Substitutions in an antibody Fv modelled against a Bacillus DUF6973 protein

The target is a DUF6973 domain-containing protein from Bacillus, and the sequence used here may represent just one of its domains.

Target sequence: MNMAKAYYPSSTHNGKGDAFRHSYWNALMCKSIGCSNAKIVADNHERYNPGPQKEHDMDYYNNQKGRDMYQWRVHNGWSVSPQAMADNLRQDIRNGLLKYISYQYDSNGSLWWTNQ

The site comprises a helical stretch from Gln71 to Asn76, a loop from Gly77 to Ser81, and part of the following helix, between Pro82 and Arg94. The binder is an antibody Fv.

Starting design: VH: QVQLVQSGAEVVKPGASVKVSCKASGYTFTSYSIHWVRQAPGQGLEWIGSIGPAKGFTNYAQKFQGRATLTVDTSISTAYMELSRLRSDDTAVYYCTRSPVKRRQGLDVWGKGTTVTVSS VL: DIVMTQTPLSLSVTPGQPASISCKSSQSLLDSDGDNYLSWYLQKPGQSPQSLIYKASNRFSGVPDRFSGSGSGTDFTLKISRVEAEDVGVYYCGQNLEPPVTFGSGTKVEIK

Computed backbone of the complex, before any changes:
């Protein structure tokens, strides 16, 4: 979590820092235990942590994007170092490729692309 | 034995598109990414993008994002680069080159190049 | 993008004498696996580029041993111990650590 806080210091719960944290966690798991096992671990984490369905939808999406980024780097022969993957996910967030929850127009929150 | 054979020279008008092919032989096509690099007359090398032929994942230099499209047909071991909305400064020799994805040894084998001339 | 700065831009060498080309990157090319993702290429007149060196110091098969690469991090050197007529052309460094792949501007090597 230190890296997410350094990159997104003013991010709130369910904000862009959470998008980075979930995607990065999944990328690191792909590297250490393979993406199939990473998916199992991430999906179990969602099942054991009850909450609003839109928060689960966000997390499932961002978890998958982290695993997809890892596989993309492997299949193109790019580095899968922790820093390289973190830099990639920061770029993905800037480009609106992940999701977060904004409370700006809806006190219950709504899903937004990370470039919004 | 390892060869990347590119399609022939093209003369096209501004605003048109061009599609260059790169047929690979002598190696396991899906073990290497295909990269596209261009060279304008008297200039250095400029990377356009790459494609991982096993899964077809693409990368583009930002300058070419939205104009370049890279594809592969693994059944015939062929990669393609399409560049749209051509301008006179797209006149260049376009090279395909490969890189082993697992060993990460950079660009190791180059095609002979395809000259694309954009002329009104 | 990683900027590659190459010096000199041209080099005129007496046959049999050494040549040295410098390449500097705007950020470290050393990956966590311990390798530097810097390559050297030669483009002879009228030809496509050919690959000489990968991972800073490794020669591709068929490349003569008078070519050697060295360096780490941001500073890299290609040396030709004894320049021959066939070595004439433009030398490029390039990084393949991160997309976009980027190249130096080239060093033209000539025989005087």
């Amino acid at each position: 979590m230190n890296m997410a806080k350094a990159y997104y210091p003013s991010s709130t719960h369910n904000g862009k820092g959470d998008a980075f944290r979930h995607s990065y966690w999944n990328a690191l798991m792909c590297k250490s235990i393979g993406c199939s096992n990473a998916k199992i671990v991430a999906d179990n984490h969602e099942r054991y942590n009850p909450g609003p369905q839109k928060e689960h939808d966000m997390d499932y999406y961002n978890n998958q994007k982290g695993r997809d980024m890892y596989q993309w780097r492997v299949h193109n022969g790019w580095s899968v170092s922790p820093q390289a993957m973190a830099d990639n996910l920061r770029q993905d967030i800037r480009n609106g490729l992940l999701k977060y929850i904004s409370y700006q127009y809806d006190s219950n929150g709504s899903l937004w692309w990370t470039n919004q | 034995q390892v060869q990347l054979v590119q399609s022939g020279a093209e003369v096209v008008k501004p605003g048109a598109s061009v599609k260059v092919s790169c047929k690979a032989s002598g190696y396991t096509f899906t073990s290497y990414s295909i990269h596209w690099v261009r060279q304008a007359p008297g200039q250095g090398l400029e990377w356009i993008g790459s494609i991982g032929p096993a899964k077809g994942f693409t990368n583009y230099a930002q300058k070419f994002q939205g104009r370049a499209t890279l594809t592969v047909d693994t059944s015939i071991s062929t990669a393609y680069m399409e560049l749209s909305r051509l301008r006179s400064d797209d006149t260049a020799v376009y090279y395909c080159t490969r890189s082993p994805v697992k060993r990460r040894q950079g660009l190791d084998v180059w095609g002979k190049g395809t000259t694309v001339t954009v002329s009104s | 993008d990683i900027v590659m700065t190459q010096t000199p831009l041209s080099l005129s060498v007496t046959p049999g004498q050494p040549a040295s080309i410098s390449c500097k990157s705007s950020q470290s090319l050393l990956d966590s696996d311990g390798d530097n993702y810097l390559s050297w290429y030669l483009q002879k007149p009228g030809q496509s580029p050919q690959s000489l060196i990968y991972k800073a110091s490794n020669r591709f098969s068929g490349v003569p041993d008078r070519f050697s690469g060295s360096g780490s991090g941001t500073d890299f050197t290609l040396k030709i111990s004894r320049v021959e007529a066939e070595d004439v052309g433009v030398y490029y460094c390039g990084q393949n650590l991160e997309p976009p792949v980027t190249f130096g501007s080239g060093t033209k090597v000539e025989i005087k």

Residues are numbered sequentially along each chain, not by an antibody convention. Binder residues are labelled heavy-chain or light-chain, and all others belong to the target. Every structure and outcome below comes from computation, and none from experiment. Each variant is compared with its parent, the best design up to that point.

1. Heavy-chain G52R replaces a CDR-H2 glycine whose backbone hydrogen-bonds to Asn76. Predicted binding is far weaker, and the parent is kept. The variant cannot be placed reliably on the target, so its contacts are unknown. A glycine this close to the target may leave little room for a long, charged side chain.

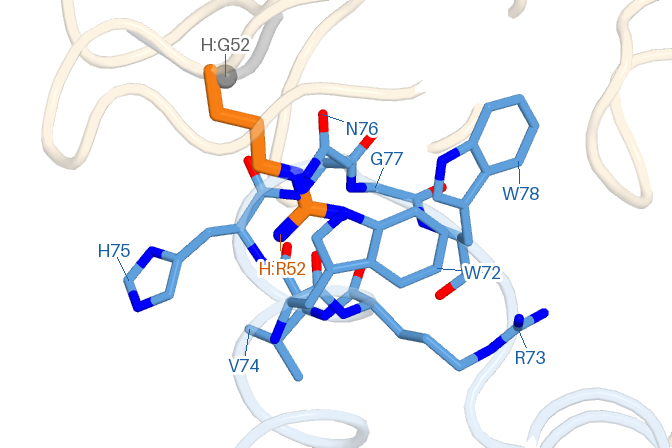
Heavy-chain G52R is laid onto the parent's pose near His75, Asn76 and Gly77, with the old side chain gray, the new one orange and target residues blue. The close-ups each come from a single predicted structure, whose polar contacts are dashed; the text follows the consensus of the predictions, so the two can differ.

2. Heavy-chain F57R and R104K are made together. The CDR-H2 phenylalanine lies against Trp72 and His75, while the CDR-H3 arginine touches Gly77 and Ser79 and hydrogen-bonds to the Gly77 backbone. The pair is expected to reduce affinity greatly and is discarded. No dependable complex emerges. Trading an aromatic ring for a charge beside Trp72 is a plausible cause, but this variant cannot separate the substitutions.

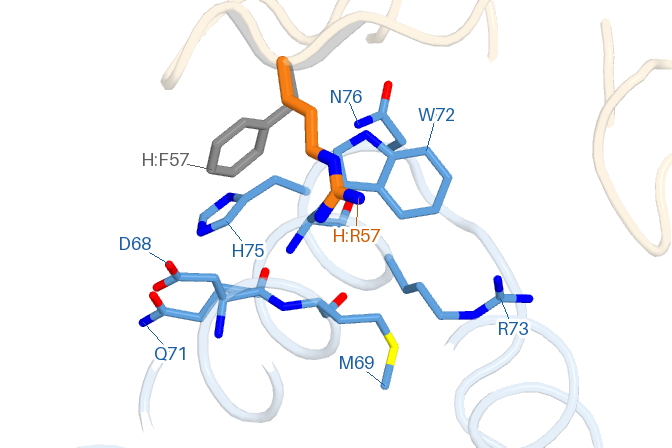
Heavy-chain F57R is laid onto the parent's pose beside Gln71, Trp72 and His75.

3. Heavy-chain F57V exchanges the same ring, the neighbour of Trp72 and His75, for a small branched side chain. Computed binding goes down sharply, so the phenylalanine stays. The binding mode is again uncertain. Since valine is also nonpolar, hydrophobicity alone seems insufficient, and these target rings probably call for a broad, flat partner.

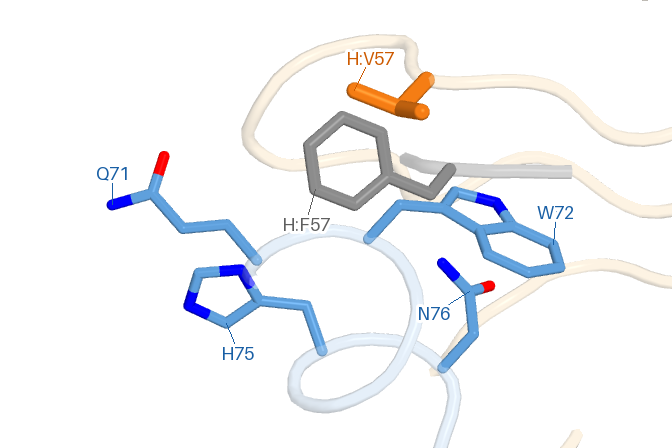
Heavy-chain F57V is shown with Gln71, Trp72, His75 and Asn76.

4. Light-chain P99R alters a CDR-L3 proline that rests against Trp78. The substitution is expected to reduce affinity severely and is dropped. The modelling gives no trustworthy arrangement to inspect. Proline both restrains a loop and offers a nonpolar ring to tryptophan, and arginine may forfeit either benefit.

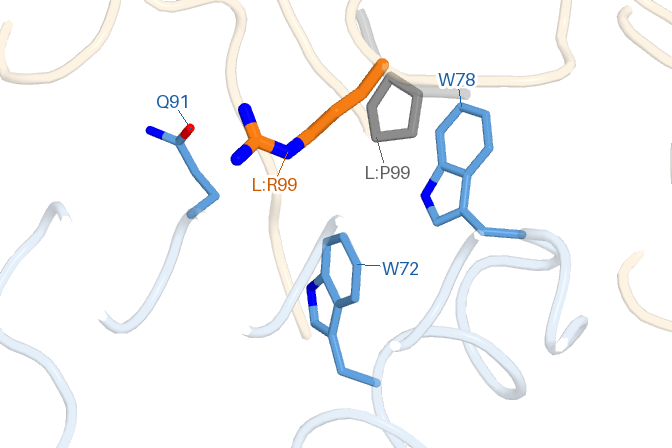
Light-chain P99R is laid onto the parent's pose near Trp72, Trp78 and Gln91.

5. Heavy-chain G52L puts an uncharged side chain on the glycine that bonds to Asn76. Predicted binding is much weaker, and the parent stands. With leucine, as with arginine, the Fv finds no well-defined position. Charge is therefore unlikely to be the whole explanation: the space may be too tight, or the loop may need a backbone shape that favors glycine.

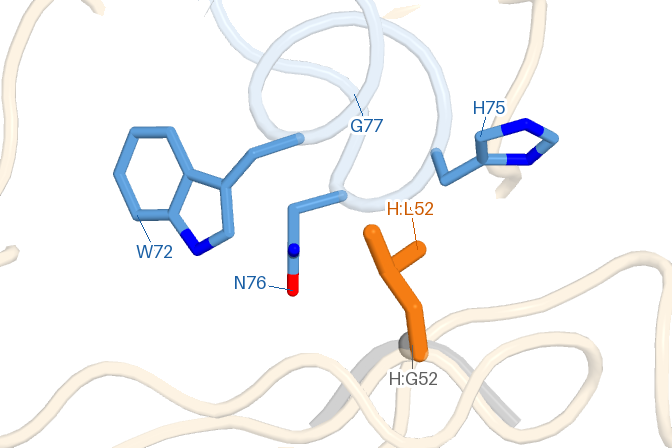
Heavy-chain G52L is laid onto the parent's pose beside Trp72, His75, Asn76 and Gly77.

6. Light-chain V101L lengthens a CDR-L3 valine in contact with Trp78. Computed binding falls steeply, and the valine is retained. No reliable contacts can be read from the variant. The chemistry is conserved, which points to shape: leucine reaches further and branches differently, and may crowd the tryptophan.

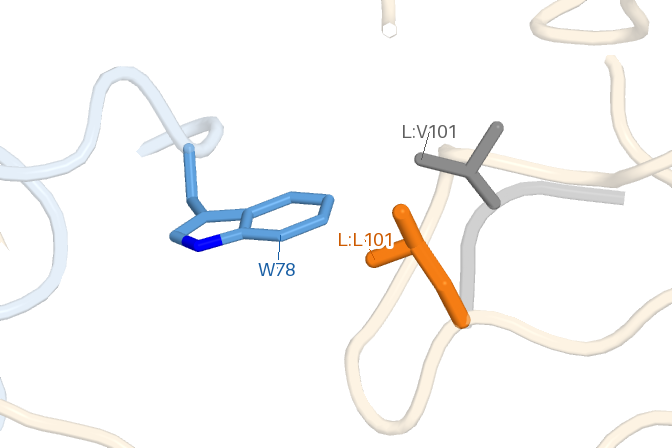
Light-chain V101L is shown next to Trp78.

7. Heavy-chain V101T changes a CDR-H3 valine that sits against His75 and Asn76. Predicted binding is weaker, and the variant is set aside. Its placement on the target is doubtful. Threonine is nearly the shape of valine but has a hydroxyl in place of a methyl, suggesting that a polar group is poorly accommodated here.

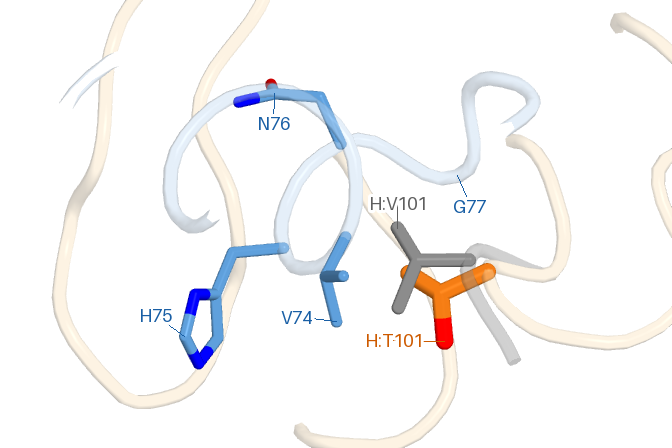
Heavy-chain V101T is shown with Val74, His75, Asn76 and Gly77.

8. Heavy-chain V101I adds one carbon to that same valine beside His75 and Asn76. This is expected to enhance affinity, and the variant becomes the parent. Isoleucine keeps the existing contacts and also reaches Gly77. Taken with threonine, the result suggests that the position rewards nonpolar surface, with room for a little more where the target's helix gives way to the loop.

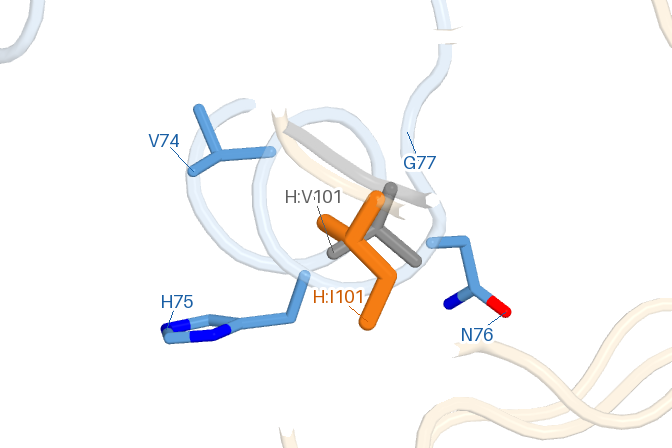
Heavy-chain V101I is shown against Val74, His75, Asn76 and Gly77.

9. Light-chain E98L replaces a CDR-L3 glutamate that forms a salt bridge with Arg73. Computed binding goes up, and the substitution is carried forward. The leucine lies instead along Asp87, Asn88 and Gln91, where it can cover the helix surface without bringing a negative charge near Asp87. The wider interface also shifts. Heavy-chain Ser33 and Ser50 gain hydrogen bonds to Asn76, while heavy-chain Lys55 leaves His75, and heavy-chain Thr58 and Arg104 lose their bonds to Trp72 and Gly77, respectively. The gain may reflect this reseating as much as the leucine's own contacts.

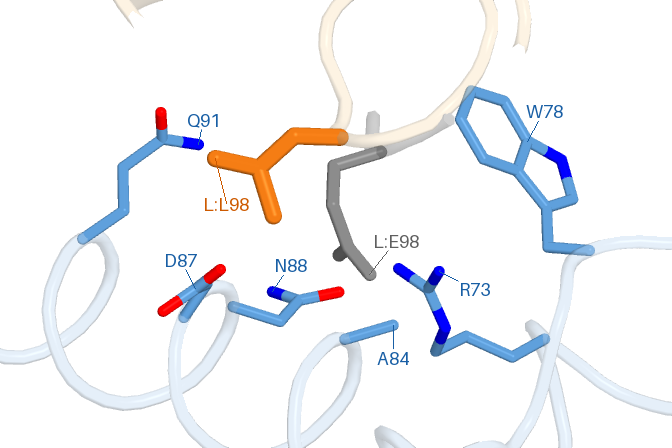
Light-chain E98L is shown near Arg73, Asp87, Asn88 and Gln91, with the old binder laid onto the new pose.

10. Heavy-chain G52R is made in the current parent, where the glycine backbone still bonds to Asn76. Once more, predicted binding is far weaker, and glycine is kept. The complex is again unresolved. Whatever disfavors arginine here, most likely lack of space, apparently survives the rearrangement of the interface.

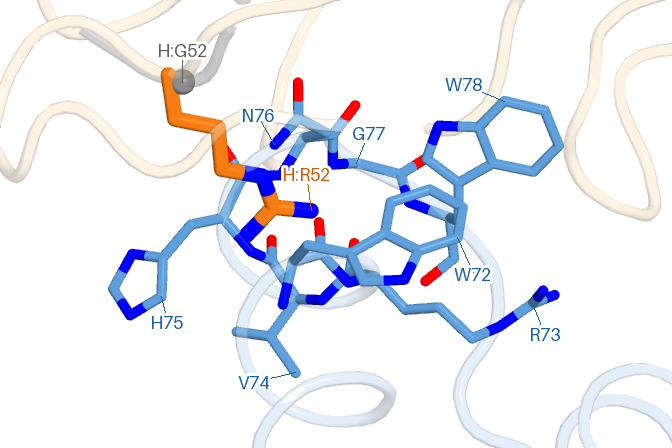
Heavy-chain G52R is laid onto the current parent's pose near His75, Asn76 and Gly77.

11. Light-chain D31Q substitutes a CDR-L1 aspartate that hydrogen-bonds to Ser79 and Ser81 in this parent. A large loss of affinity is expected, and the variant is not taken further. Glutamine bonds to the Ala84 backbone instead, and light-chain Pro99 loses contact with Asn88. The short carboxylate seems well matched to the serine hydroxyls, whereas the longer, neutral amide reaches past them.

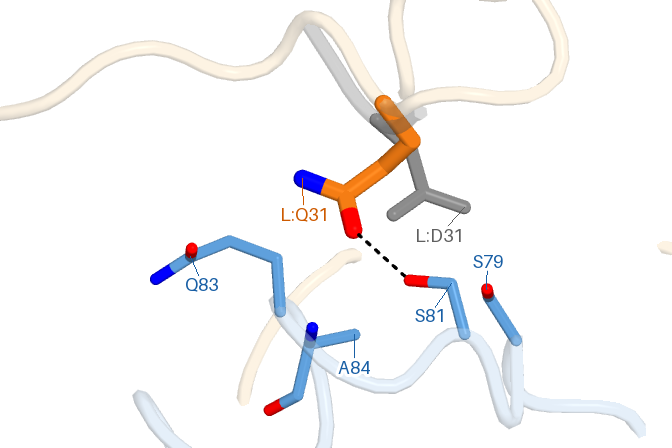
Light-chain D31Q is shown with Ser79, Ser81, Gln83 and Ala84.

12. Heavy-chain R104K is made alone, at an arginine that now lies along Gly77, Trp78 and Ser79. Computed binding is essentially unchanged, and the parent keeps arginine. Lysine touches the same residues, so either long, basic side chain appears adequate. This makes heavy-chain F57R the likelier cause of the loss in variant 2, although that variant has a different parent.

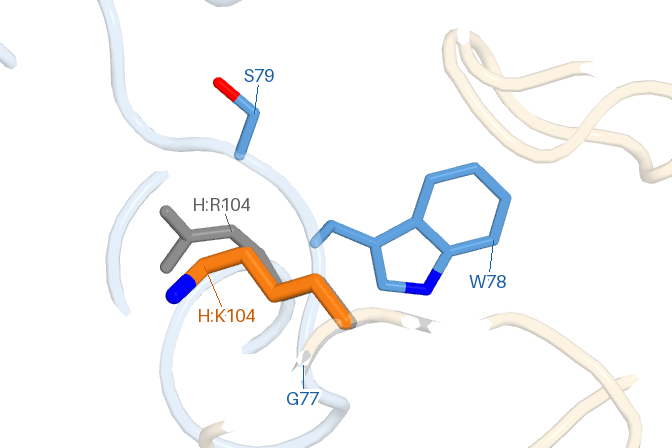
Heavy-chain R104K is shown along Gly77, Trp78 and Ser79.

13. Heavy-chain S99N is combined with light-chain L97Y. The CDR-H3 serine has no consistent target contact, and the CDR-L3 leucine bonds to Arg73 through its own backbone. Predicted binding is stronger, and both substitutions enter the parent. The asparagine hydrogen-bonds to the backbone of Asn76 and Gly77. The tyrosine preserves the Arg73 bond, lies against Ala84 and Asp87, and hydrogen-bonds to Asp87. Elsewhere, heavy-chain His35 meets Trp78 and heavy-chain Arg104 bonds to the Trp78 backbone, while some contacts lapse, including the bond from light-chain Asp31 to Ser81. Each new side chain plausibly reaches polar partners that its predecessor cannot, but their contributions are not separable.

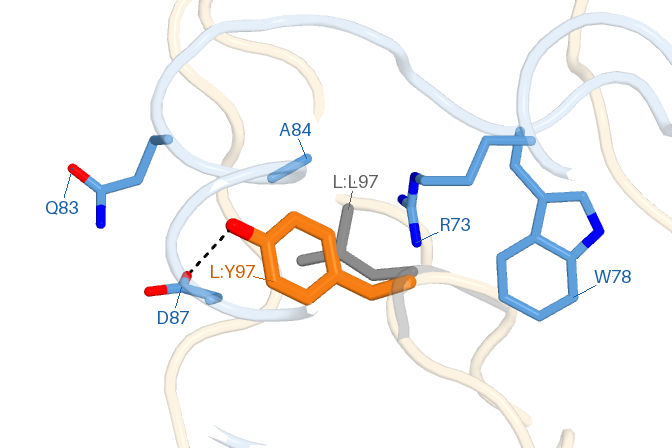
Light-chain L97Y is shown with Arg73, Trp78, Ala84 and Asp87.

14. Heavy-chain S33R is paired with light-chain Y97H. The CDR-H1 serine touches Asn76 and bonds to its backbone, and the tyrosine engages Arg73, Ala84 and Asp87. Computed binding goes down a long way, so neither is adopted. No credible model of the complex results. Arginine may crowd Asn76 and histidine may fall short of Asp87, but the loss cannot be assigned from this variant alone.

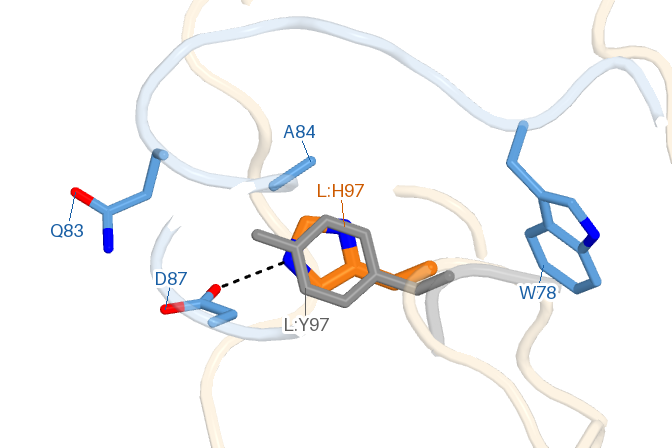
Light-chain Y97H is shown with Trp78, Gln83, Ala84 and Asp87.

15. Light-chain N96T changes a CDR-L3 asparagine that borders Trp78. Predicted binding stays about the same, and the parent is unaltered. Threonine only grazes the tryptophan, which suggests that this particular contact contributes little.

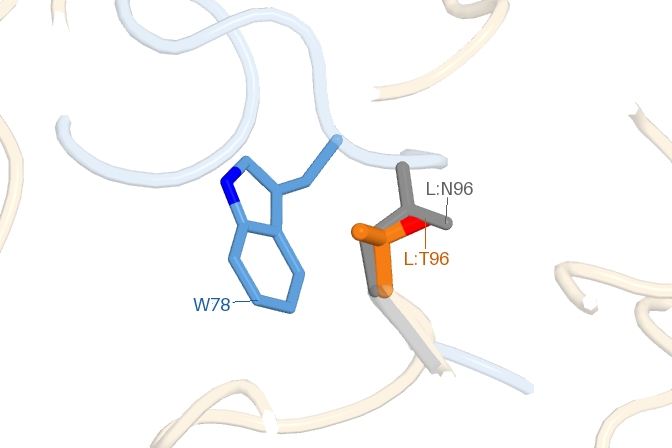
Light-chain N96T is shown beside Trp78.

16. Heavy-chain S33R is made by itself, replacing the serine that bonds to the Asn76 backbone. It is expected to reduce affinity and is not retained. Arginine still touches and hydrogen-bonds to Asn76, and heavy-chain Asn59 gains a bond to that residue. However, heavy-chain Ser50 and Ile51 lose theirs, and heavy-chain His35 parts from Trp78. The larger side chain appears to disturb a closely fitted network. The loss is milder than in variant 14, implying that light-chain Y97H adds to the damage there.

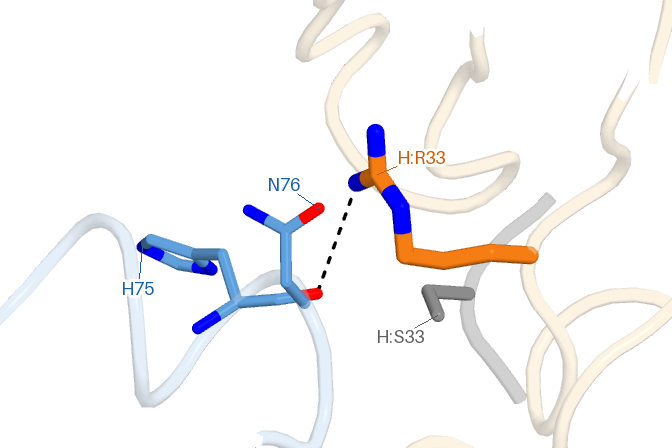
Heavy-chain S33R is shown with His75 and Asn76.

The best design overall is variant 13, which carries heavy-chain S99N and V101I with light-chain L97Y and E98L. Its predicted binding is far stronger than that of the starting design, and its interface is modelled with confidence.

Final design: VH: QVQLVQSGAEVVKPGASVKVSCKASGYTFTSYSIHWVRQAPGQGLEWIGSIGPAKGFTNYAQKFQGRATLTVDTSISTAYMELSRLRSDDTAVYYCTRNPIKRRQGLDVWGKGTTVTVSS VL: DIVMTQTPLSLSVTPGQPASISCKSSQSLLDSDGDNYLSWYLQKPGQSPQSLIYKASNRFSGVPDRFSGSGSGTDFTLKISRVEAEDVGVYYCGQNYLPPVTFGSGTKVEIK

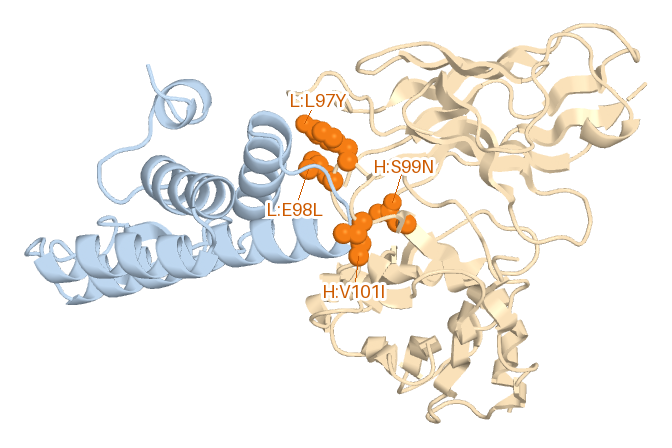
The whole final complex is shown with the target pale blue, the binder pale orange and the side chains that differ from the start as orange spheres.

The predictions favor a binder that surrounds Asn76 with compact hydrogen-bonding groups: heavy-chain Ser33, Ser50 and Asn99, together with the CDR-H2 backbone around heavy-chain Gly52. Beside these, they favor an aromatic ring at heavy-chain 57 for Trp72 and His75, and isoleucine at heavy-chain 101 for His75 and Gly77. Trp78 is best served by the compact, nonpolar light-chain Pro99 and Val101, and Ser79 and Ser81 by the short, acidic light-chain Asp31. Along the helix bearing Asp87, the preferred residues are leucine at light-chain 98, even at the cost of a salt bridge, and tyrosine at light-chain 97, whose gain is seen only alongside heavy-chain Asn99. Heavy-chain 104 tolerates lysine, and light-chain 96 threonine.

The predictions disfavor bulk at heavy-chain 33 and 52 or light-chain 101, loss of the ring at heavy-chain 57 or light-chain 99, a hydroxyl at heavy-chain 101, and a longer, neutral side chain at light-chain 31.